Binder substitutions against a PilZ domain-containing protein

The target is a PilZ domain-containing protein from Gammaproteobacteria.

Target sequence: MEGVSSKLKSWWQQKNTTKSEPVQTVSEEVMHLFRLRREHRLLQARFSGVEDVFQSLLLEVDLEQNRLLLDEPFPHRFPVQSWVGRRIKVSTSEGGLATRFESRVCDLVQLDQASALVLEMPRDIMAAQRRHHFRVIVNRRMPVDAVVRLPGQGNLAATVLDLSASGIRLSIPGAFSVLEEDAKLCLRLGAESPMVSLLSVRNLMPSTQEDDYTEVGAMMSGLNSSQLKTIERFLVRMQRAQRQQELEAGLA

Starting binder sequence: SSEIVQELVNEQGGEPGPVAFLQQFEDGTLEDIELFLEFLVIHSKDPNIRRAAEDALRDVRAEIRRRQ

Co-folded model of the target and the binder:
Amino acid sequence: MEGVSSKLKSWWQQKNTTKSEPVQTVSEEVMHLFRLRREHRLLQARFSGVEDVFQSLLLEVDLEQNRLLLDEPFPHRFPVQSWVGRRIKVSTSEGGLATRFESRVCDLVQLDQASALVLEMPRDIMAAQRRHHFRVIVNRRMPVDAVVRLPGQGNLAATVLDLSASGIRLSIPGAFSVLEEDAKLCLRLGAESPMVSLLSVRNLMPSTQEDDYTEVGAMMSGLNSSQLKTIERFLVRMQRAQRQQELEAGLA
Amino acid sequence: SSEIVQELVNEQGGEPGPVAFLQQFEDGTLEDIELFLEFLVIHSKDPNIRRAAEDALRDVRAEIRRRQ
């Protein structure tokens, strides 16, 4: 028994430490751009000074010149030259991995009788690690209950402000400007079983809603596949409920 | 430790184990159990569960203190 486990550990460790020549790795965010291009993902584009939402495709990721090419925005309601110089916000529509970034249209190029926009390479590319990477504001019909354990501070009742597949924003009592160690979260989504997650704190800011409260933005980790599915199902239910409320109120 | 907390969730209608049961757990696991029990004290709507969690929390904190 011990001999088999020891052999398995050695084999696994060898696999995990098998050196290969370091592949010239692009960032995870840039890898998502290559996927968007390869999969021909439909993009939504919003331009500074223009109310309408347009559709486009990522045609090329040019790492050598540090630029992106987007297809001419559809519908073709404006001269393509009118886009040059504008700020642009790009997001994926639906399905698959969600990606969002901002950039500026710096030029135009002609490709086979069509125009394409040249964008500066965005500095920040927000890509969902899961299919449902959207932030959902917690509502009273689907309660979210939380307690946060902070090193040195003990366990604090927390209010969940919003939630995504891998991120959470919390309001906790107390004034905190620095958290040096990871925190833990016990979280219950509606009637589901509670789960315990590690929290990697990303930002802290004084609450705008309550004196002596801190808003905490954090990433969740250490959850198993069943717990991750529970979060994803909950987010879908919340999104559906919010969409239904908007339709009933005429805010669609 | 996530698995151990899940077992406690699945047994939340039953009584917490004795203090000797707690001695088998690592410090990090005891902290996870404490967090879960405090969650139940704060958020459970069933007063029987809250009382059981308060009782169990006393035992867990005693074991944590003993290890110091």

All structures and binding outcomes here are computed predictions, not measurements.

Round 1. Predicted binding strength for the variant with p.Glu38Met and p.Phe39Ser seems lower than for the reference, the best design so far and here the starting binder. In the binder's third helix, Glu38 hydrogen-bonds to target Asn155, while Phe39 lies against target Asp145, Ala146, Val147, Cys186, Leu187, Arg188 and Pro194. The variant cannot be placed reliably on the target, and this round does not separate the two substitutions.

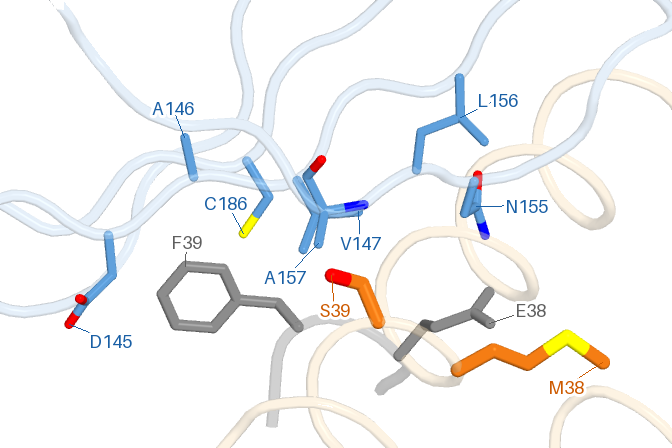
Close-up of p.Glu38Met and p.Phe39Ser on the earlier pose, with old side chains gray, new ones orange and target residues, including Val147, Asn155 and Cys186, blue. In every panel, a dashed line is a polar contact in that particular model; the text goes by what most predictions agree on, which may be fewer bonds.

Round 2. In terms of binding the target, p.Phe39Ile is predicted to make the binder inferior to the reference. No dependable bound arrangement emerges. Isoleucine is still hydrophobic, which suggests that the patch around target Val147 and Cys186 also needs the reach or flat face of the ring.

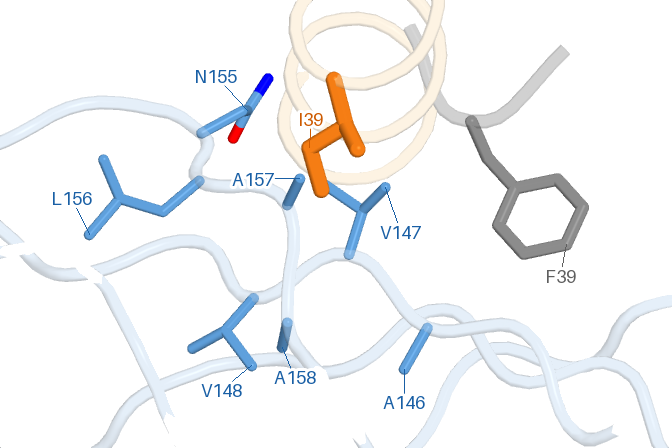
p.Phe39Ile on the earlier pose, with target Ala146, Val147 and Ala157.

Round 3. The prediction flags p.Phe25Ser with p.Glu26Ser as possibly neutral for affinity, and the reference stays. Both positions lie in a binder loop and make no lasting target contact before or after. The pose shifts, but these side chains appear to matter little to the interface.

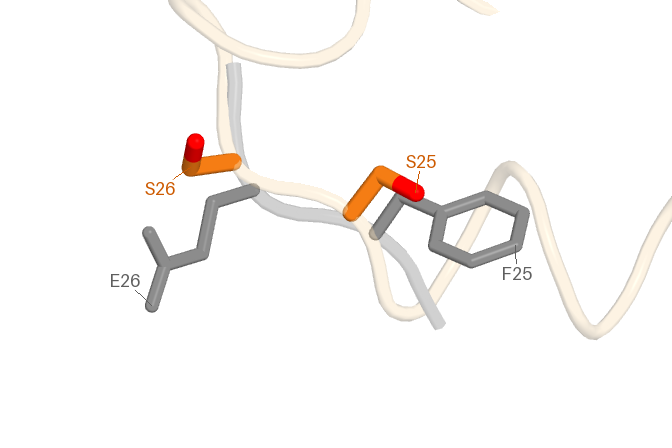
p.Phe25Ser and p.Glu26Ser, with no target residue near enough to draw.

Round 4. Modelling of p.Phe39Ser against the target places it below the reference. Small, polar serine probably cannot cover the surface that the ring occupies, and the binder's placement becomes uncertain. This substitution alone is thus enough for a loss, leaving the effect of Met38 in round 1 unknown.

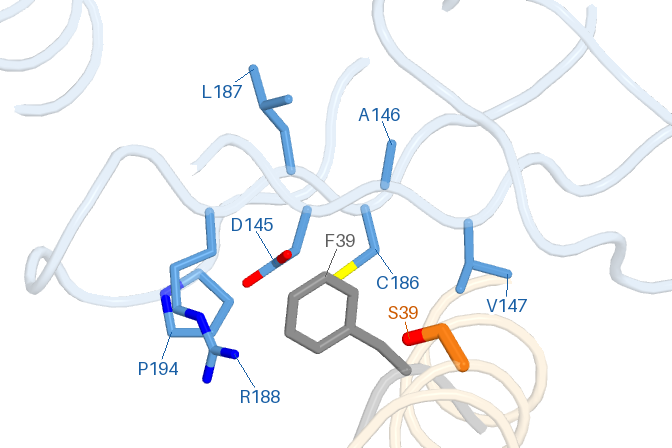
p.Phe39Ser on the earlier pose, with target Val147, Cys186, Arg188 and Pro194.

Round 5. Computed binding strength for the p.Leu35Glu variant seems lower than for the reference. Binder Leu35, one helical turn from Phe39, rests against target Val147, Arg149, Lys184 and Cys186. The variant has no well-defined pose. Although two of these neighbours are positively charged, the cost of burying a carboxylate plausibly outweighs their attraction.

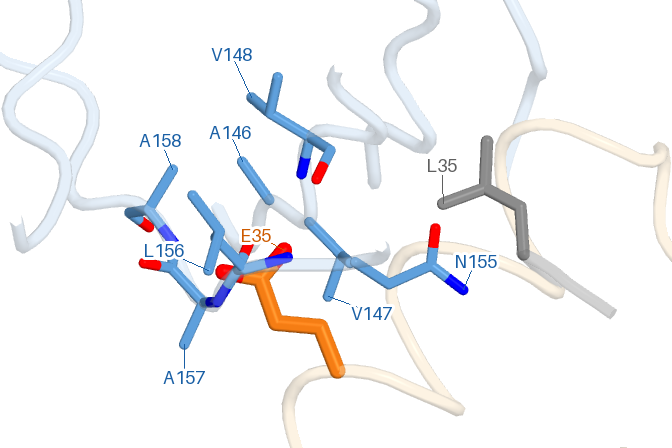
p.Leu35Glu on the earlier pose, with target Val147, Val148 and Asn155.

Round 6. Together, p.Glu38Asp and p.Phe39Asp are expected to make the binder inferior to the reference. The contacts of Glu38 with target Asn155 and of Phe39 with its patch give way to an unresolved binding mode. Losing the ring could explain this, so Asp38 cannot be judged separately.

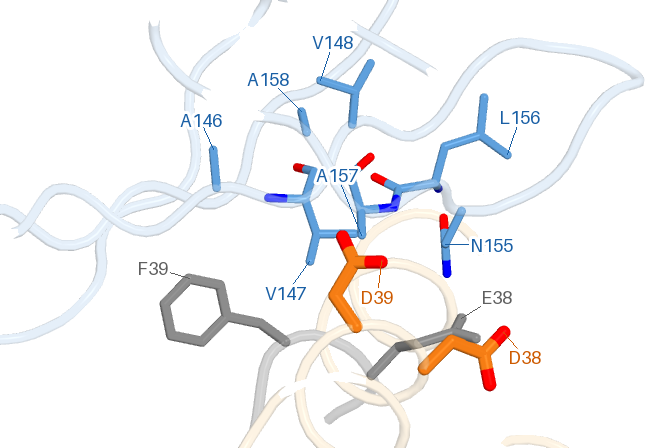
p.Glu38Asp and p.Phe39Asp on the earlier pose, with target Val147, Asn155 and Ala157.

Round 7. For p.His43Asn, the prediction flags a possible affinity loss. Binder His43 leans on target Asp145, hydrogen-bonds to the backbone of target Ala146 and makes a backbone hydrogen bond to target Arg188. The variant is not docked with any certainty. Asparagine can also form hydrogen bonds, so histidine's size or ring geometry may be what matters.

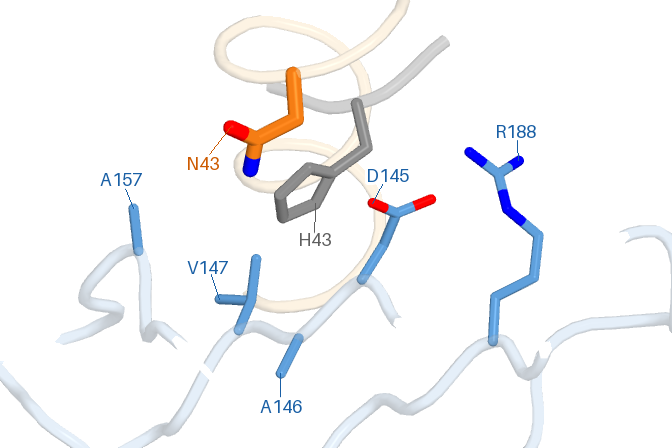
p.His43Asn on the earlier pose, with target Asp145, Ala146 and Arg188.

Round 8. Modelling places p.Glu38Ser above the reference, and the variant becomes the new reference. Ser38 keeps both the hydrogen bond and the close contact with target Asn155. As the pose shifts, binder Glu31 gains a backbone hydrogen bond to target Arg149, and binder His43 loses its bond to target Arg188. A shorter polar side chain may let the helix settle more comfortably while still satisfying Asn155.

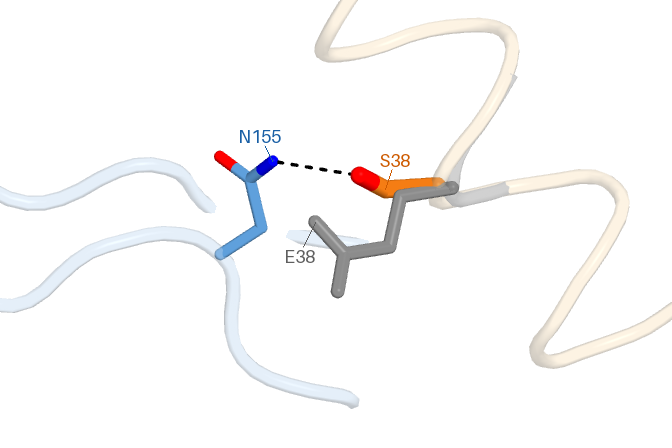
p.Glu38Ser, with target Asn155.

Round 9. Predicted binding strength for the p.Ser38Leu variant seems far lower than for the reference. Leucine's side chain cannot replace serine's hydrogen bond to target Asn155, and no reliable pose is found. Nonpolar bulk appears poorly suited to this close, polar contact.

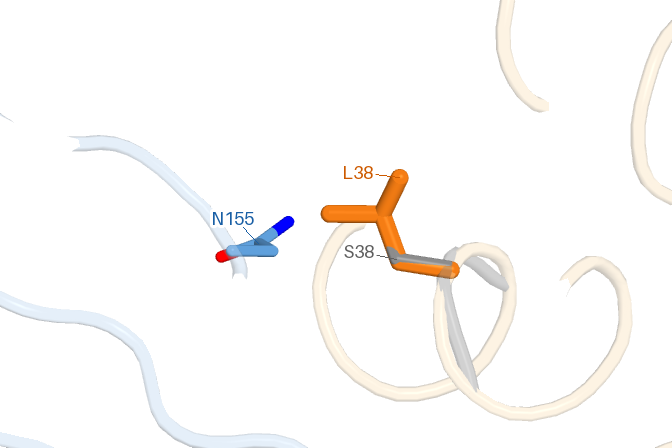
p.Ser38Leu on the earlier pose, with target Asn155.

Round 10. In terms of predicted binding, p.Phe39Asp makes the binder far inferior to the reference. There, Phe39 covers target Asp145, Val147, Cys186, Arg188 and Pro194, whereas the variant has no clear placement. Aspartate presumably sacrifices this packing while bringing a negative charge close to target Asp145.

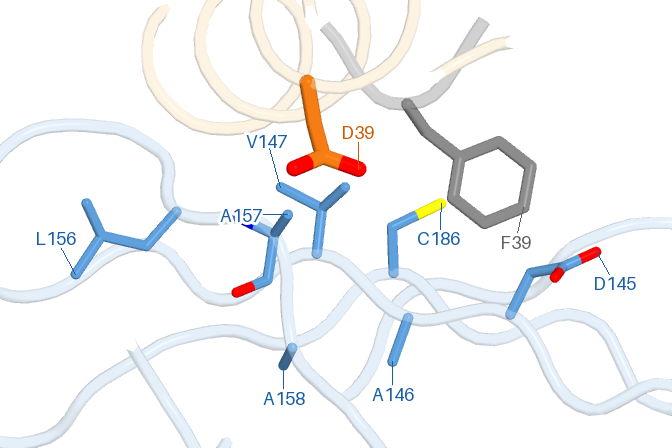
p.Phe39Asp on the earlier pose, with target Asp145, Val147 and Cys186.

Round 11. The prediction flags p.Glu34Ser as a possible affinity loss. Binder Glu34, in the third helix, forms a salt bridge with target Arg149 and a hydrogen bond with target Asn155. In a shifted pose, Ser34 still bonds to Asn155 and adds a backbone hydrogen bond to it, while binder Glu31 comes to rest against Arg149. These gains apparently do not make up for the missing salt bridge.

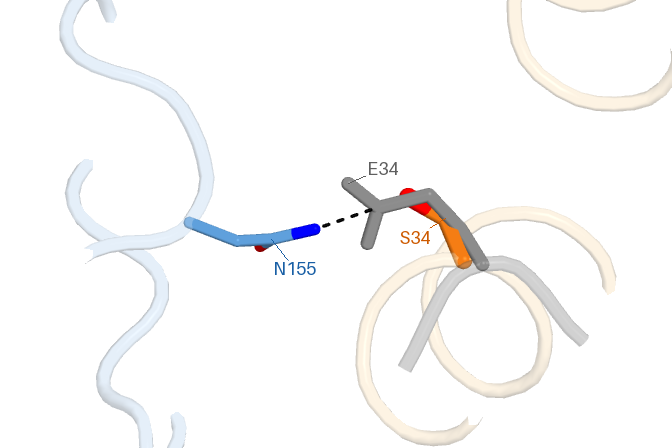
p.Glu34Ser, with target Asn155.

Round 12. Modelling of p.Gly17Val places it above the reference, and it is carried forward alongside Ser38. This binder loop position has no persistent target contact as either glycine or valine. The pose shifts, but the contacts do not explain the gain. One possibility is that valine restricts a flexible loop.

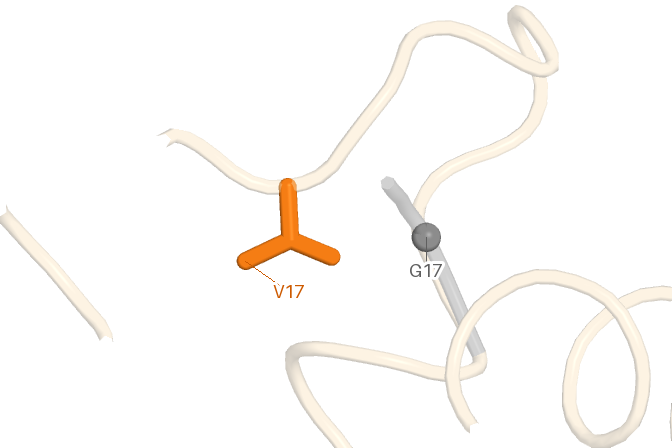
p.Gly17Val, with no target residue near enough to draw.

Round 13. Computed binding strength for p.Phe39Asp, now in the Val17 background, seems far lower than for the reference. This time a shifted pose is obtained, in which Asp39 touches target Cys186 and forms a salt bridge with target Arg188. The ring's contacts with target Asp145, Ala146, Val147 and Pro194 disappear, and binder Leu35 loses contact with target Lys184. A new charge pair seems a poor exchange for broad packing.

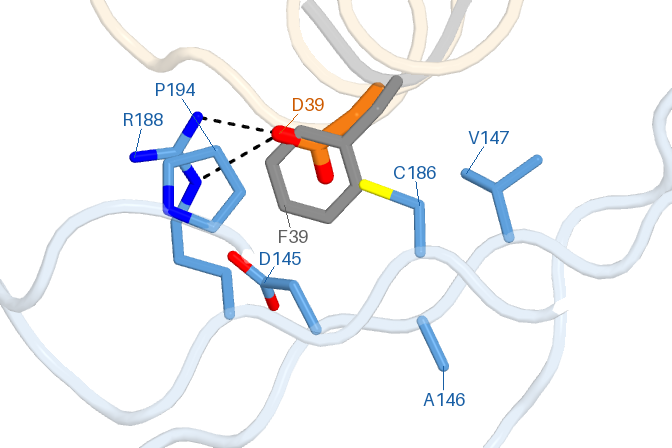
p.Phe39Asp, with target Val147, Cys186, Arg188 and Pro194.

Round 14. In terms of binding the target, p.Asn48Arg is expected to leave the binder on par with the reference, and it is not kept. Neither side chain at this position in the binder's fourth helix steadily engages the target, consistent with the added charge having little effect.

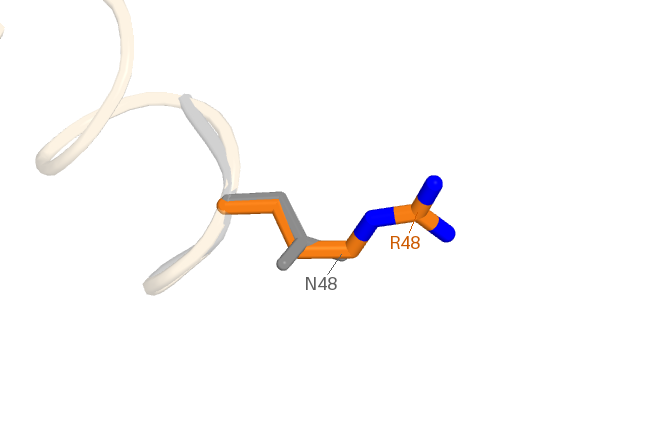
p.Asn48Arg, with no target residue near enough to draw.

Round 15. For p.Phe36Val with p.Asp55Arg, the prediction flags a possible affinity gain, and both enter the reference. In the binder's third helix, Phe36 sits against target Cys186 and Pro194, whereas Val36 only grazes target Cys186 and Val196. Position 55, in the fourth helix, has no stable target contact in either form. Less bulk at 36 or the charge reversal at 55 could help, but neither is tested alone, and the contacts offer no clear explanation.

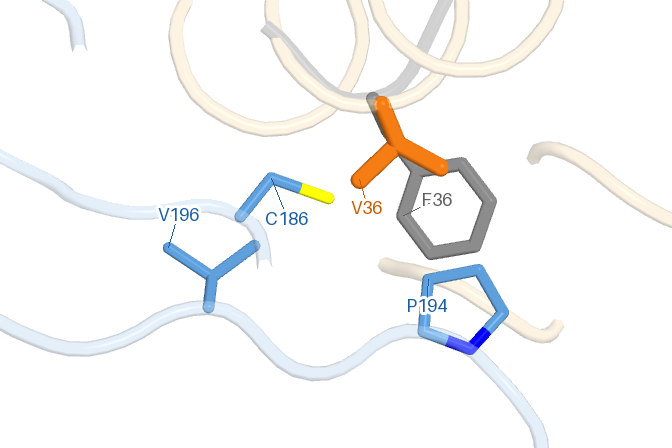
p.Phe36Val, with target Cys186, Pro194 and Val196.

The best design overall is that of round 15, which carries p.Gly17Val, p.Phe36Val, p.Glu38Ser and p.Asp55Arg. It is predicted to bind far better than the starting binder, and its interface is modelled with confidence.

Final binder sequence: SSEIVQELVNEQGGEPVPVAFLQQFEDGTLEDIELVLSFLVIHSKDPNIRRAAERALRDVRAEIRRRQ

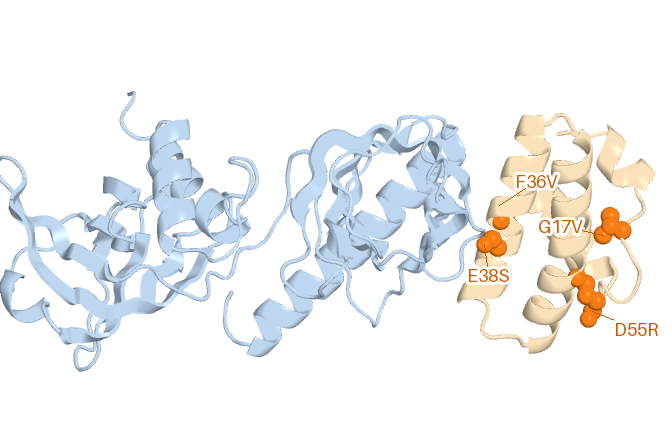
The whole final complex, with the target pale blue, the binder pale orange and side chains that differ from the start as orange spheres.

The predictions favor a binder that lays one helix across the target's strands, with a hydrophobic centre and polar edges. At the centre, they favor leucine at binder position 35 and phenylalanine at 39, both covering target Val147 and Cys186. Binder Ile42 also contacts Val147, although it is never varied.

At the edges, they favor a small hydrogen-bonding side chain at 38 for target Asn155, an acidic one at 34 for target Arg149, and histidine at 43 for target Asp145 and Ala146. Binder Asp32 pairs with target Lys184 and binder Glu31 makes a backbone hydrogen bond to target Arg149, though neither is tested by substitution. Val17 and the combination of Val36 with Arg55 are also favored in the binder, for uncertain reasons.

The predictions argue against replacing the ring at 39 with a small, branched or acidic side chain, placing an acid at 35, adding nonpolar bulk at 38, giving up the salt bridge at 34, or shortening His43 to asparagine.